The target is a catechol 2,3-dioxygenase-like lactoylglutathione lyase family enzyme from Betaproteobacteria.

Target sequence: MNPLSASSVTCMLPVKDLDRARRFYEDALGLEPLGAKPDGKFIYRCGGTELALFPKPEGTKAEHTAVSFRVDHISESVAALKKRGVRFADYDFPGLKTVEHVCVLGSEKAAWFEDPEGNILCLHEDIA

Starting minibinder sequence: SKQLMKEFAELSKKAYALFIAKKNGNTALAEKLKAEIRKMLKDDKSLREIMTESQIKGLDKLLQ

Predicted starting complex, target first:
Amino acid sequence: MNPLSASSVTCMLPVKDLDRARRFYEDALGLEPLGAKPDGKFIYRCGGTELALFPKPEGTKAEHTAVSFRVDHISESVAALKKRGVRFADYDFPGLKTVEHVCVLGSEKAAWFEDPEGNILCLHEDIA
Amino acid sequence: SKQLMKEFAELSKKAYALFIAKKNGNTALAEKLKAEIRKMLKDDKSLREIMTESQIKGLDKLLQ
């Protein structure tokens, strides 16, 4: 019995400034808005999932990846997002080196960035 | 120098461990590693001087 295996997931992200966050997710990331809910959160369609922004005056203190977007061609996605003003984190240490903002970690390529609210986001492409 | 390169190798191992600790949400280990790295940089100011601008930016982001 797999109670939730057919269920969709909604990713919940805290934001200090909903208007600022909406500009990032709509204009920089190109997500399609689904609209506001009565409780004040704002919803996007993102592949087979939903992403919700909810107002939180103190924002986030999380230091882990909040959401990772699966992409087929990470270098092309990075280039496209850079043209839209997204700034990627770079590292240059043994085992953690980015080349054109992309690093290889085990079975995936990954690139990290932040939204203007401090949420840590990632792109990943599966290698094997 | 040979000693400085050895210190940089140790710093690099801690930076990788810090990245993994943050990625996995291990807040206690992440704070411990941040403190250790900050102490190394305070104890030997030459460590930052041998790092590239890219390495400094990446390290500063990890320490946030």

All structures and outcomes here are computed rather than measured, and real binding may differ.

Q: On the starting binder, K22 in helix 1 rests against target E63, while Q64 at the tail only grazes target E63 and E114. Would K22->R/Q64->R be expected to raise or lower binding?

A: Neither; predicted binding is about the same, so the starting design remains the current lead. Both arginines only brush target E63, and R22 also skims target H64 and I120. Neither forms a salt bridge, which may explain the lack of gain.

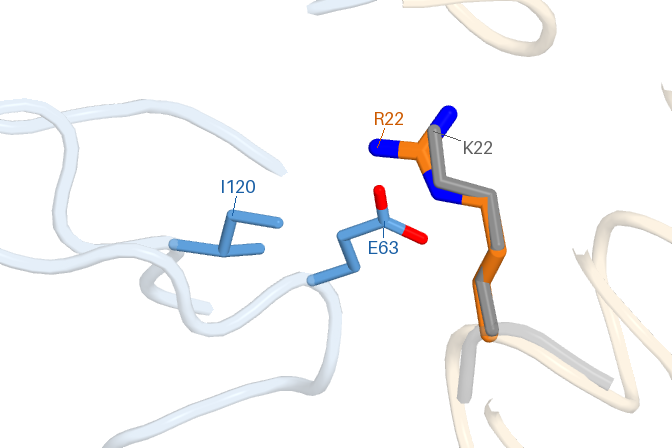
K22->R near target E63 and I120, with the old side chain gray, the new one orange and target residues blue. These views use one predicted model apiece and draw its polar contacts as dashes; some don't hold up in repeat predictions, and the text doesn't count them.

Q: I'm worried K6->R/Y16->V might wreck binding. In helix 1, K6 has no lasting target contact, but Y16 lies against target G95. Should I be?

A: No, predicted binding improves greatly, and this candidate becomes the current lead. V16 meets target L96, while R6 stays off the interface. Binder F8 loses target F93, and binder F19 loses target L105. A compact hydrophobic valine may fit this loop better than a bulky tyrosine, though its effect is not separated from that of R6.

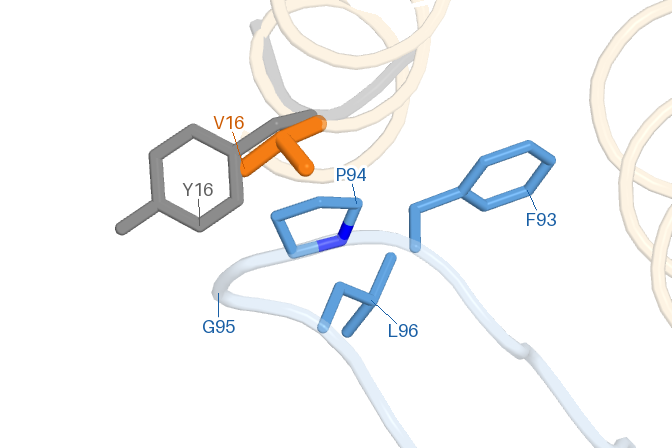
Y16->V beside target F93, P94, G95 and L96.

Q: K23 in helix 1 lightly touches target H64, L105 and W112, and L47 in helix 3 makes no steady contact. True or false: compared with the current lead, K23->M/L47->H changes predicted binding very little.

A: True, and neither mutation is kept. M23 settles against target H64, and H47 remains away from the target. In this pose, the lysine's charge seems to contribute little.

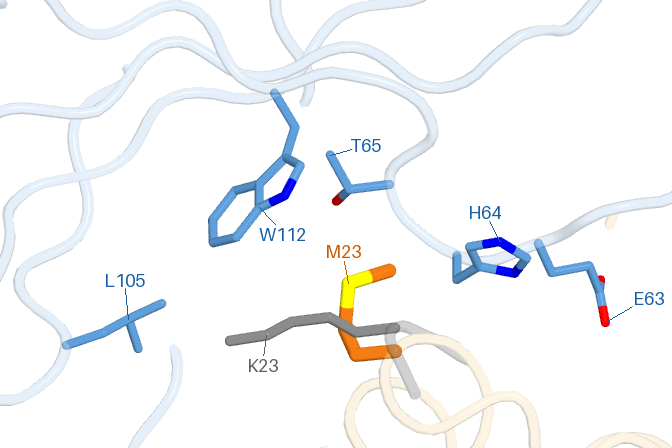
K23->M among target E63, H64, T65, L105 and W112.

Q: Binder F19 in helix 1 nestles against target Y91, L96 and W112. In helix 4, L59 grazes target F93 and K61 forms a salt bridge with target E114. If F19->M/L59->M/K61->A were adopted, would it be worth keeping?

A: No, predicted binding declines sharply, and the binder can no longer be placed reliably. The candidate gives up both an aromatic ring in a hydrophobic patch and a charge pair. Either loss could matter, as could the mutation at 59.

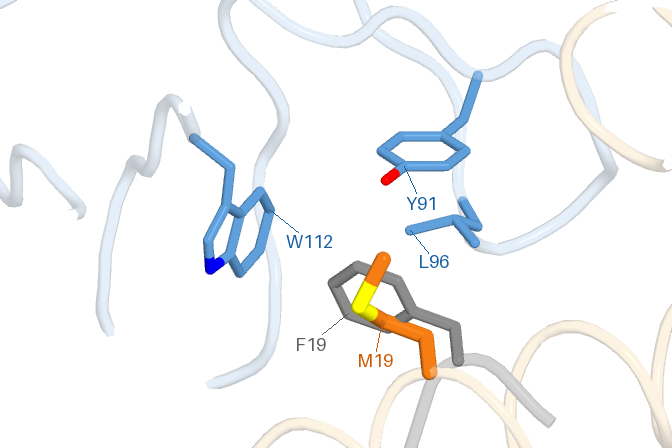
F19->M with target Y91, L96 and W112.

Q: In helix 4, K61 pairs with target E114 and L62 leans on target Y91. For the K61->R/L62->F variant, which way does predicted binding move?

A: Steeply downward, with no trustworthy pose, so the current lead stands. Arginine keeps the positive charge but changes its reach and shape, and phenylalanine may be too bulky beside target Y91. Without a pose, these remain guesses.

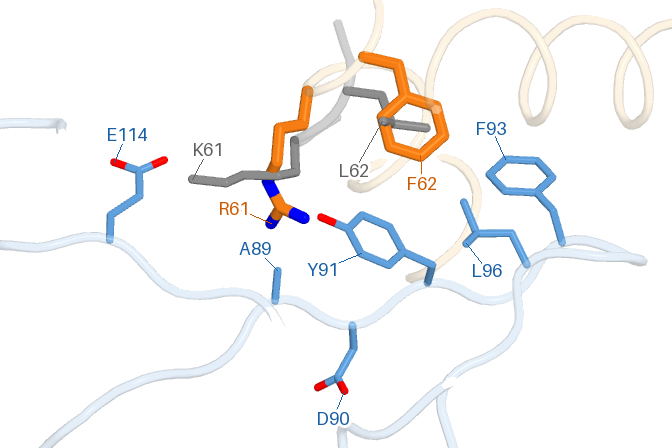
K61->R/L62->F near target A89, D90, Y91, F93, L96 and E114.

Q: Binder K22 rests against target E63, and M51, in the loop before helix 4, contacts target F93. Relative to the current lead, should K22->N/M51->F raise or lower predicted binding?

A: Raise it greatly, and both mutations are carried forward. The binder shifts its pose, leaving N22 just brushing target E63 and F51 against target P94. Binder L11, V16 and F19 gain contacts with target P94, G95 and F93, respectively.

Binder E31 no longer sits near the like charge of target E63, although the salt bridge from binder K34 to that glutamate also goes, as does the hydrogen bond from binder Q55 to the target D92 backbone. The benefit probably comes from a closer hydrophobic fit along the target loop, and cannot be assigned to either mutation alone.

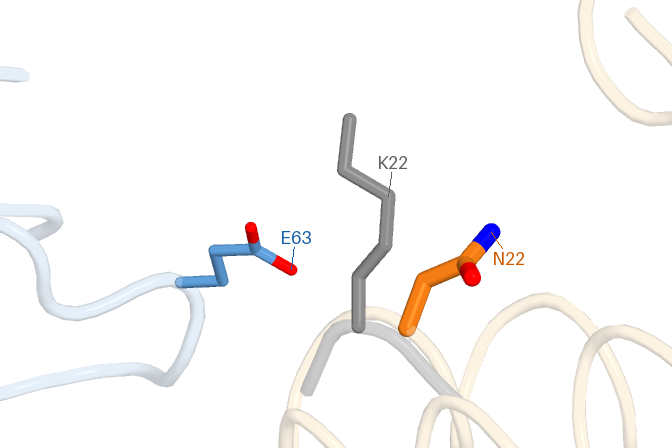
K22->N beside target E63.

Q: Binder K23 now hydrogen-bonds to target Y91, lies against target W112 and makes a backbone-to-backbone hydrogen bond with target T65. Q55 in helix 4 contacts target F93 and P94. Should I worry about K23->M/Q55->E?

A: Yes, binding is predicted to worsen greatly. M23 keeps the backbone bond and the W112 contact but cannot make the bond to Y91. E55 puts a negative charge near target D92, a likely repulsion. Methionine was tolerated at 23 earlier, but in that pose the lysine had no bond to Y91 to lose.

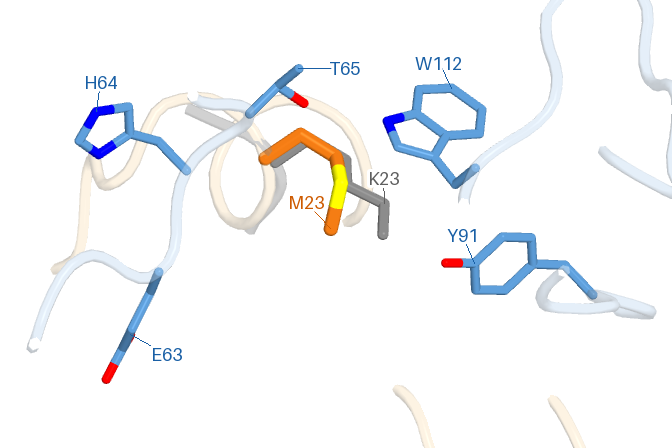
K23->M with target E63, H64, T65, Y91 and W112.

Q: Binder L11 in helix 1 touches target P94, Q55 touches target F93 and P94, and L62 now touches target F93. True or false: L11->R/Q55->E/L62->M changes predicted binding very little.

A: False; it deteriorates severely. R11 loses the hydrophobic contact with P94, while M62 still reaches F93. E55 retains the glutamine's contacts but again sits near target D92. That recurring like-charge pairing makes E55 a suspect, though it is never tested alone.

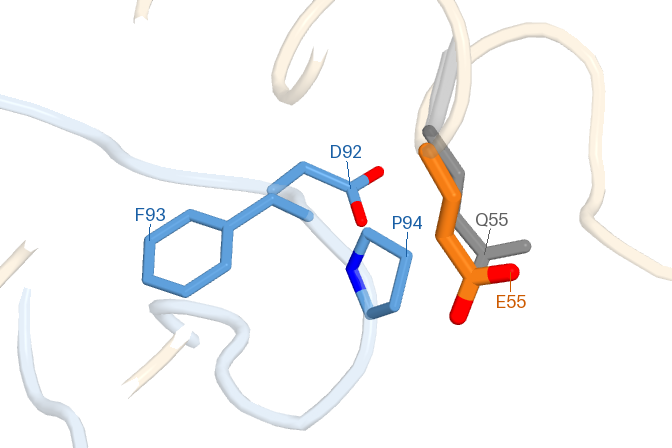
Q55->E beside target D92, F93 and P94.

Q: Binder K23 engages target T65, Y91 and W112. In helix 4, S54 hydrogen-bonds to target D92 and Q55 lies against target F93 and P94. Would K23->R/S54->D/Q55->L be worth adopting?

A: No, predicted binding falls a long way, and no dependable pose emerges. Aspartate at 54 would face the negative D92, and arginine's broad tip may not fit where lysine does. The part played by L55 is unclear.

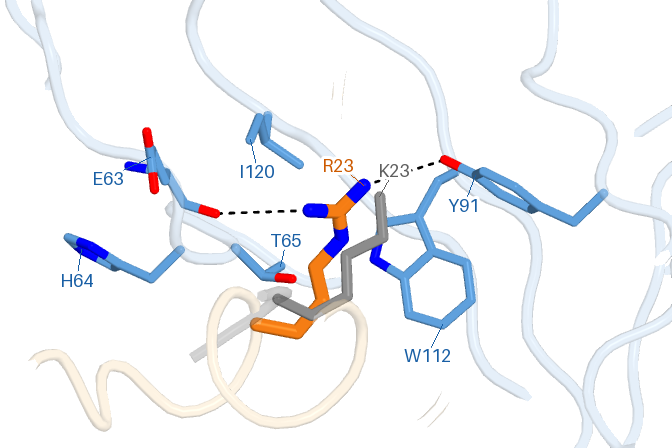
K23->R among target E63, H64, T65, Y91, W112 and I120.

Q: Binder F51 sits against target P94, and S54 hydrogen-bonds to target D92. For the F51->H/S54->A variant, what is the direction of any predicted change in binding?

A: There is no clear change, so the current lead stays. H51 keeps the contact with P94, A54 only grazes D92, and binder Q55 loses target F93. Unless the mutations offset each other, neither the phenyl ring nor the serine's hydrogen bond appears essential.

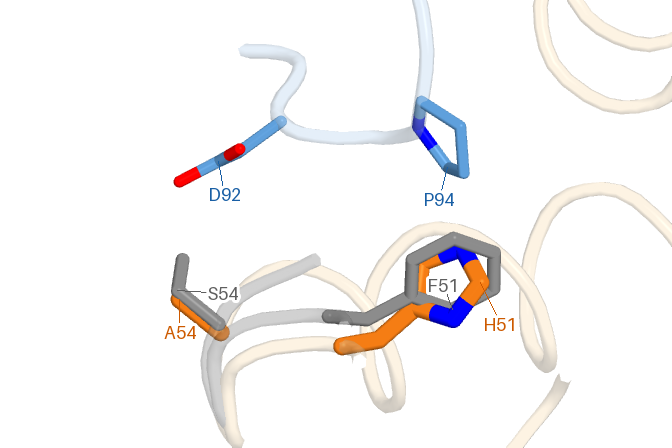
F51->H/S54->A next to target D92 and P94.

Q: With binder K23 contacting target T65, Y91 and W112, and S54 bonded to target D92, would K23->Y/S54->H be expected to raise or lower binding?

A: Lower it, and by a lot; the model finds no convincing placement for the binder. Both mutations introduce rings, one replacing a slender, flexible side chain and the other a small one. Crowding at either site is a plausible cause.

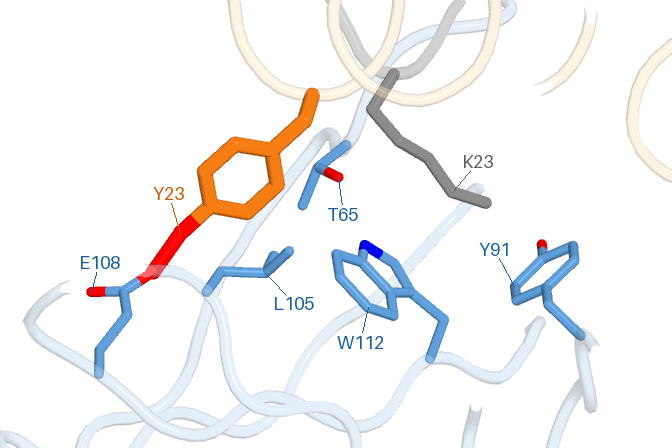
K23->Y near target T65, Y91, L105, E108 and W112.

Q: I'm uneasy about F19->H/L62->M, since binder F19 sits among target Y91, F93, L96 and W112, and L62 touches target F93. Should I be?

A: Yes, predicted binding is far weaker, and the pose becomes uncertain. Histidine keeps a ring but is smaller and more polar, probably a poor match for this hydrophobic cluster. M62 may contribute too, as it also appears in an earlier candidate that fares badly.

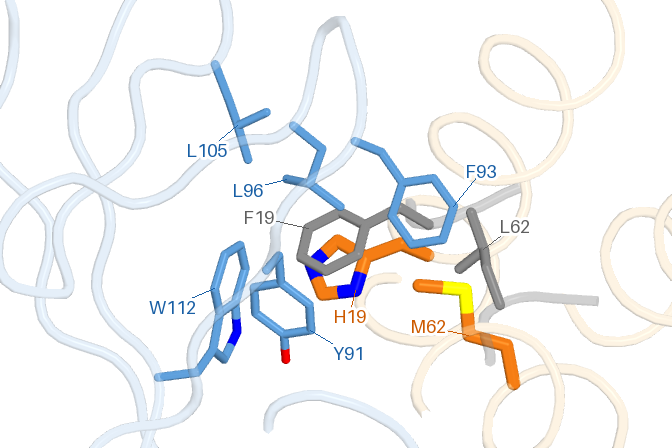
F19->H/L62->M with target Y91, F93, L96, L105 and W112.

Q: Binder K23 reaches target Y91 and W112 and bonds through its backbone to target T65, while F51 rests on target P94. True or false: K23->A/F51->Y makes little difference to predicted binding.

A: False; it drops sharply. A23 keeps only the backbone bond, whereas Y51 still contacts P94. The contacts point to the missing lysine side chain as the likelier cause, although the tyrosine's added hydroxyl cannot be excluded.

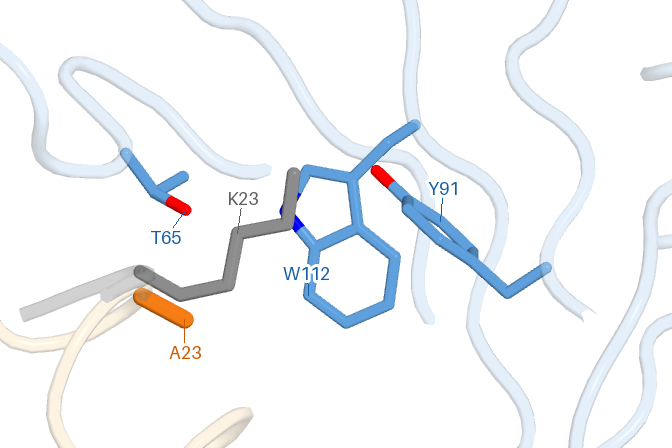
K23->A with target T65, Y91 and W112.

Q: In helix 4, S54 hydrogen-bonds to target D92, and G58 lightly touches target D92 and F93. Would S54->R/G58->A be worth keeping?

A: No, predicted binding declines greatly. R54 gains a salt bridge with D92, A58 grazes F93, and binder F51 also reaches F93. However, binder L11 loses target P94, F19 loses target F93, and K23 loses its bond to target Y91. The extra bulk may displace helix 1 from the target, costing more than the charge pair returns.

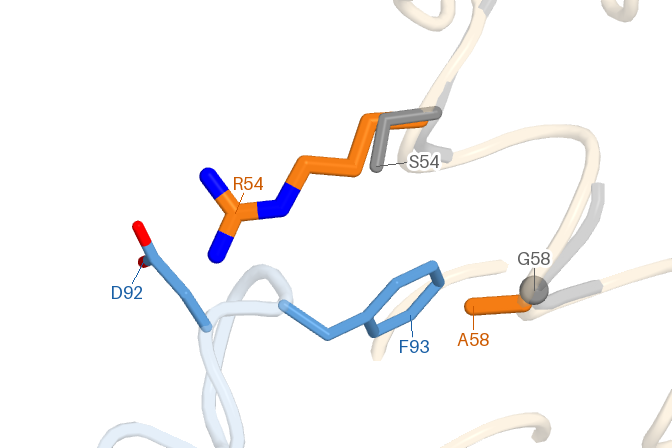
S54->R/G58->A beside target D92 and F93, with the old binder laid onto the new pose.

Q: Binder A15 in helix 1 touches target F93, loop residue D44 has no steady target contact, and F51 lies on target P94. For A15->S/D44->N/F51->M, which way is binding predicted to move?

A: Upward, and this candidate becomes the current lead. S15 still touches F93, M51 still touches P94, and N44 stays off the interface, so these contacts do not explain the gain. Since 51 is methionine again, the earlier improvement apparently does not depend on keeping phenylalanine there.

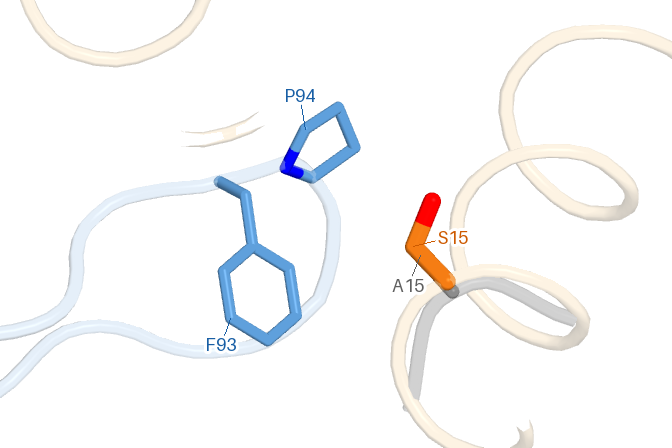
A15->S beside target F93 and P94.

Q: Binder F8 in helix 1 and L59 in helix 4 both contact target P94. Relative to the current lead, would F8->Y/L59->I be expected to raise or lower binding?

A: Neither; it would likely leave binding about the same, and the mutations are not kept. Y8 and I59 both still meet P94, suggesting that similar side chains can supply this contact.

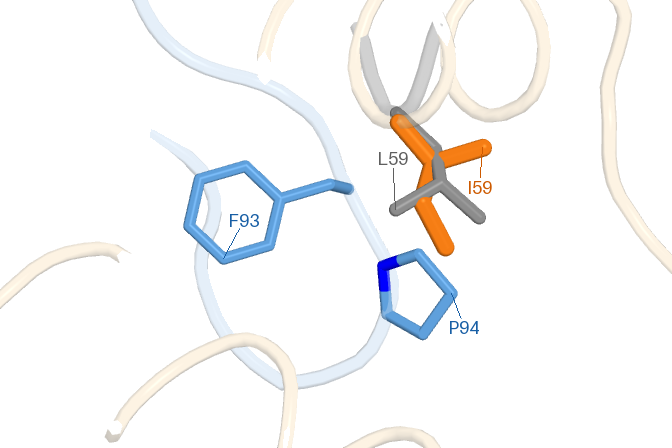
L59->I near target F93 and P94.

The best design overall carries K6->R/A15->S/Y16->V/K22->N/D44->N, with its original M51 restored. It has a confidently modelled interface and is predicted to bind far better than the starting design.

Final sequence: SKQLMREFAELSKKSVALFIANKNGNTALAEKLKAEIRKMLKDNKSLREIMTESQIKGLDKLLQ

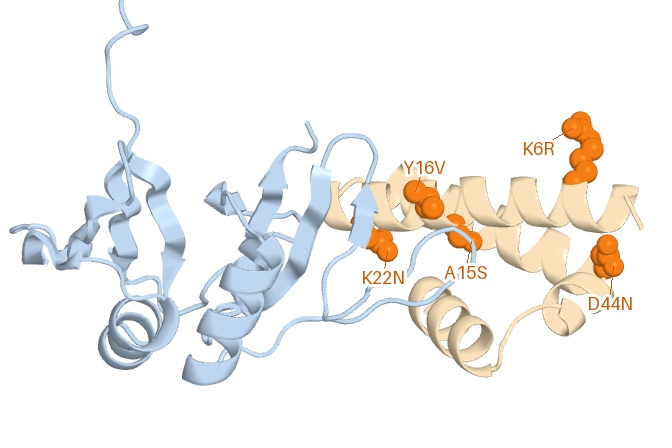
The final complex, with the target pale blue, the binder pale orange and side chains that differ from the start as orange spheres.

Q: What does this target want from a binder?

A: The predictions favor a close, largely hydrophobic fit around the target loop from Y91 to L96. Binder F19 is central, contacting that loop and the strand residues L105 and W112 of the target. Binder F8, L11, S12, M51 and L59 surround target P94, with some latitude at 8, 51 and 59. Binder S15, Q55 and L62 meet target F93, and the compact V16 lies against target G95.

On the polar side, they favor lysine at binder 23, with its chain against target W112 and hydrogen bonds to target Y91 and T65. Binder T27 hydrogen-bonds to target E63, and a small residue such as serine or alanine suits binder 54, beside target D92.

The predictions argue against acidic residues at binder 54 or 55, added bulk at 54 or 58, and replacing F19, L62 or, in the final pose, K23. These cautions all come from combined mutations, so each is an inference. A new salt bridge does not appear worth the loss of the surrounding fit.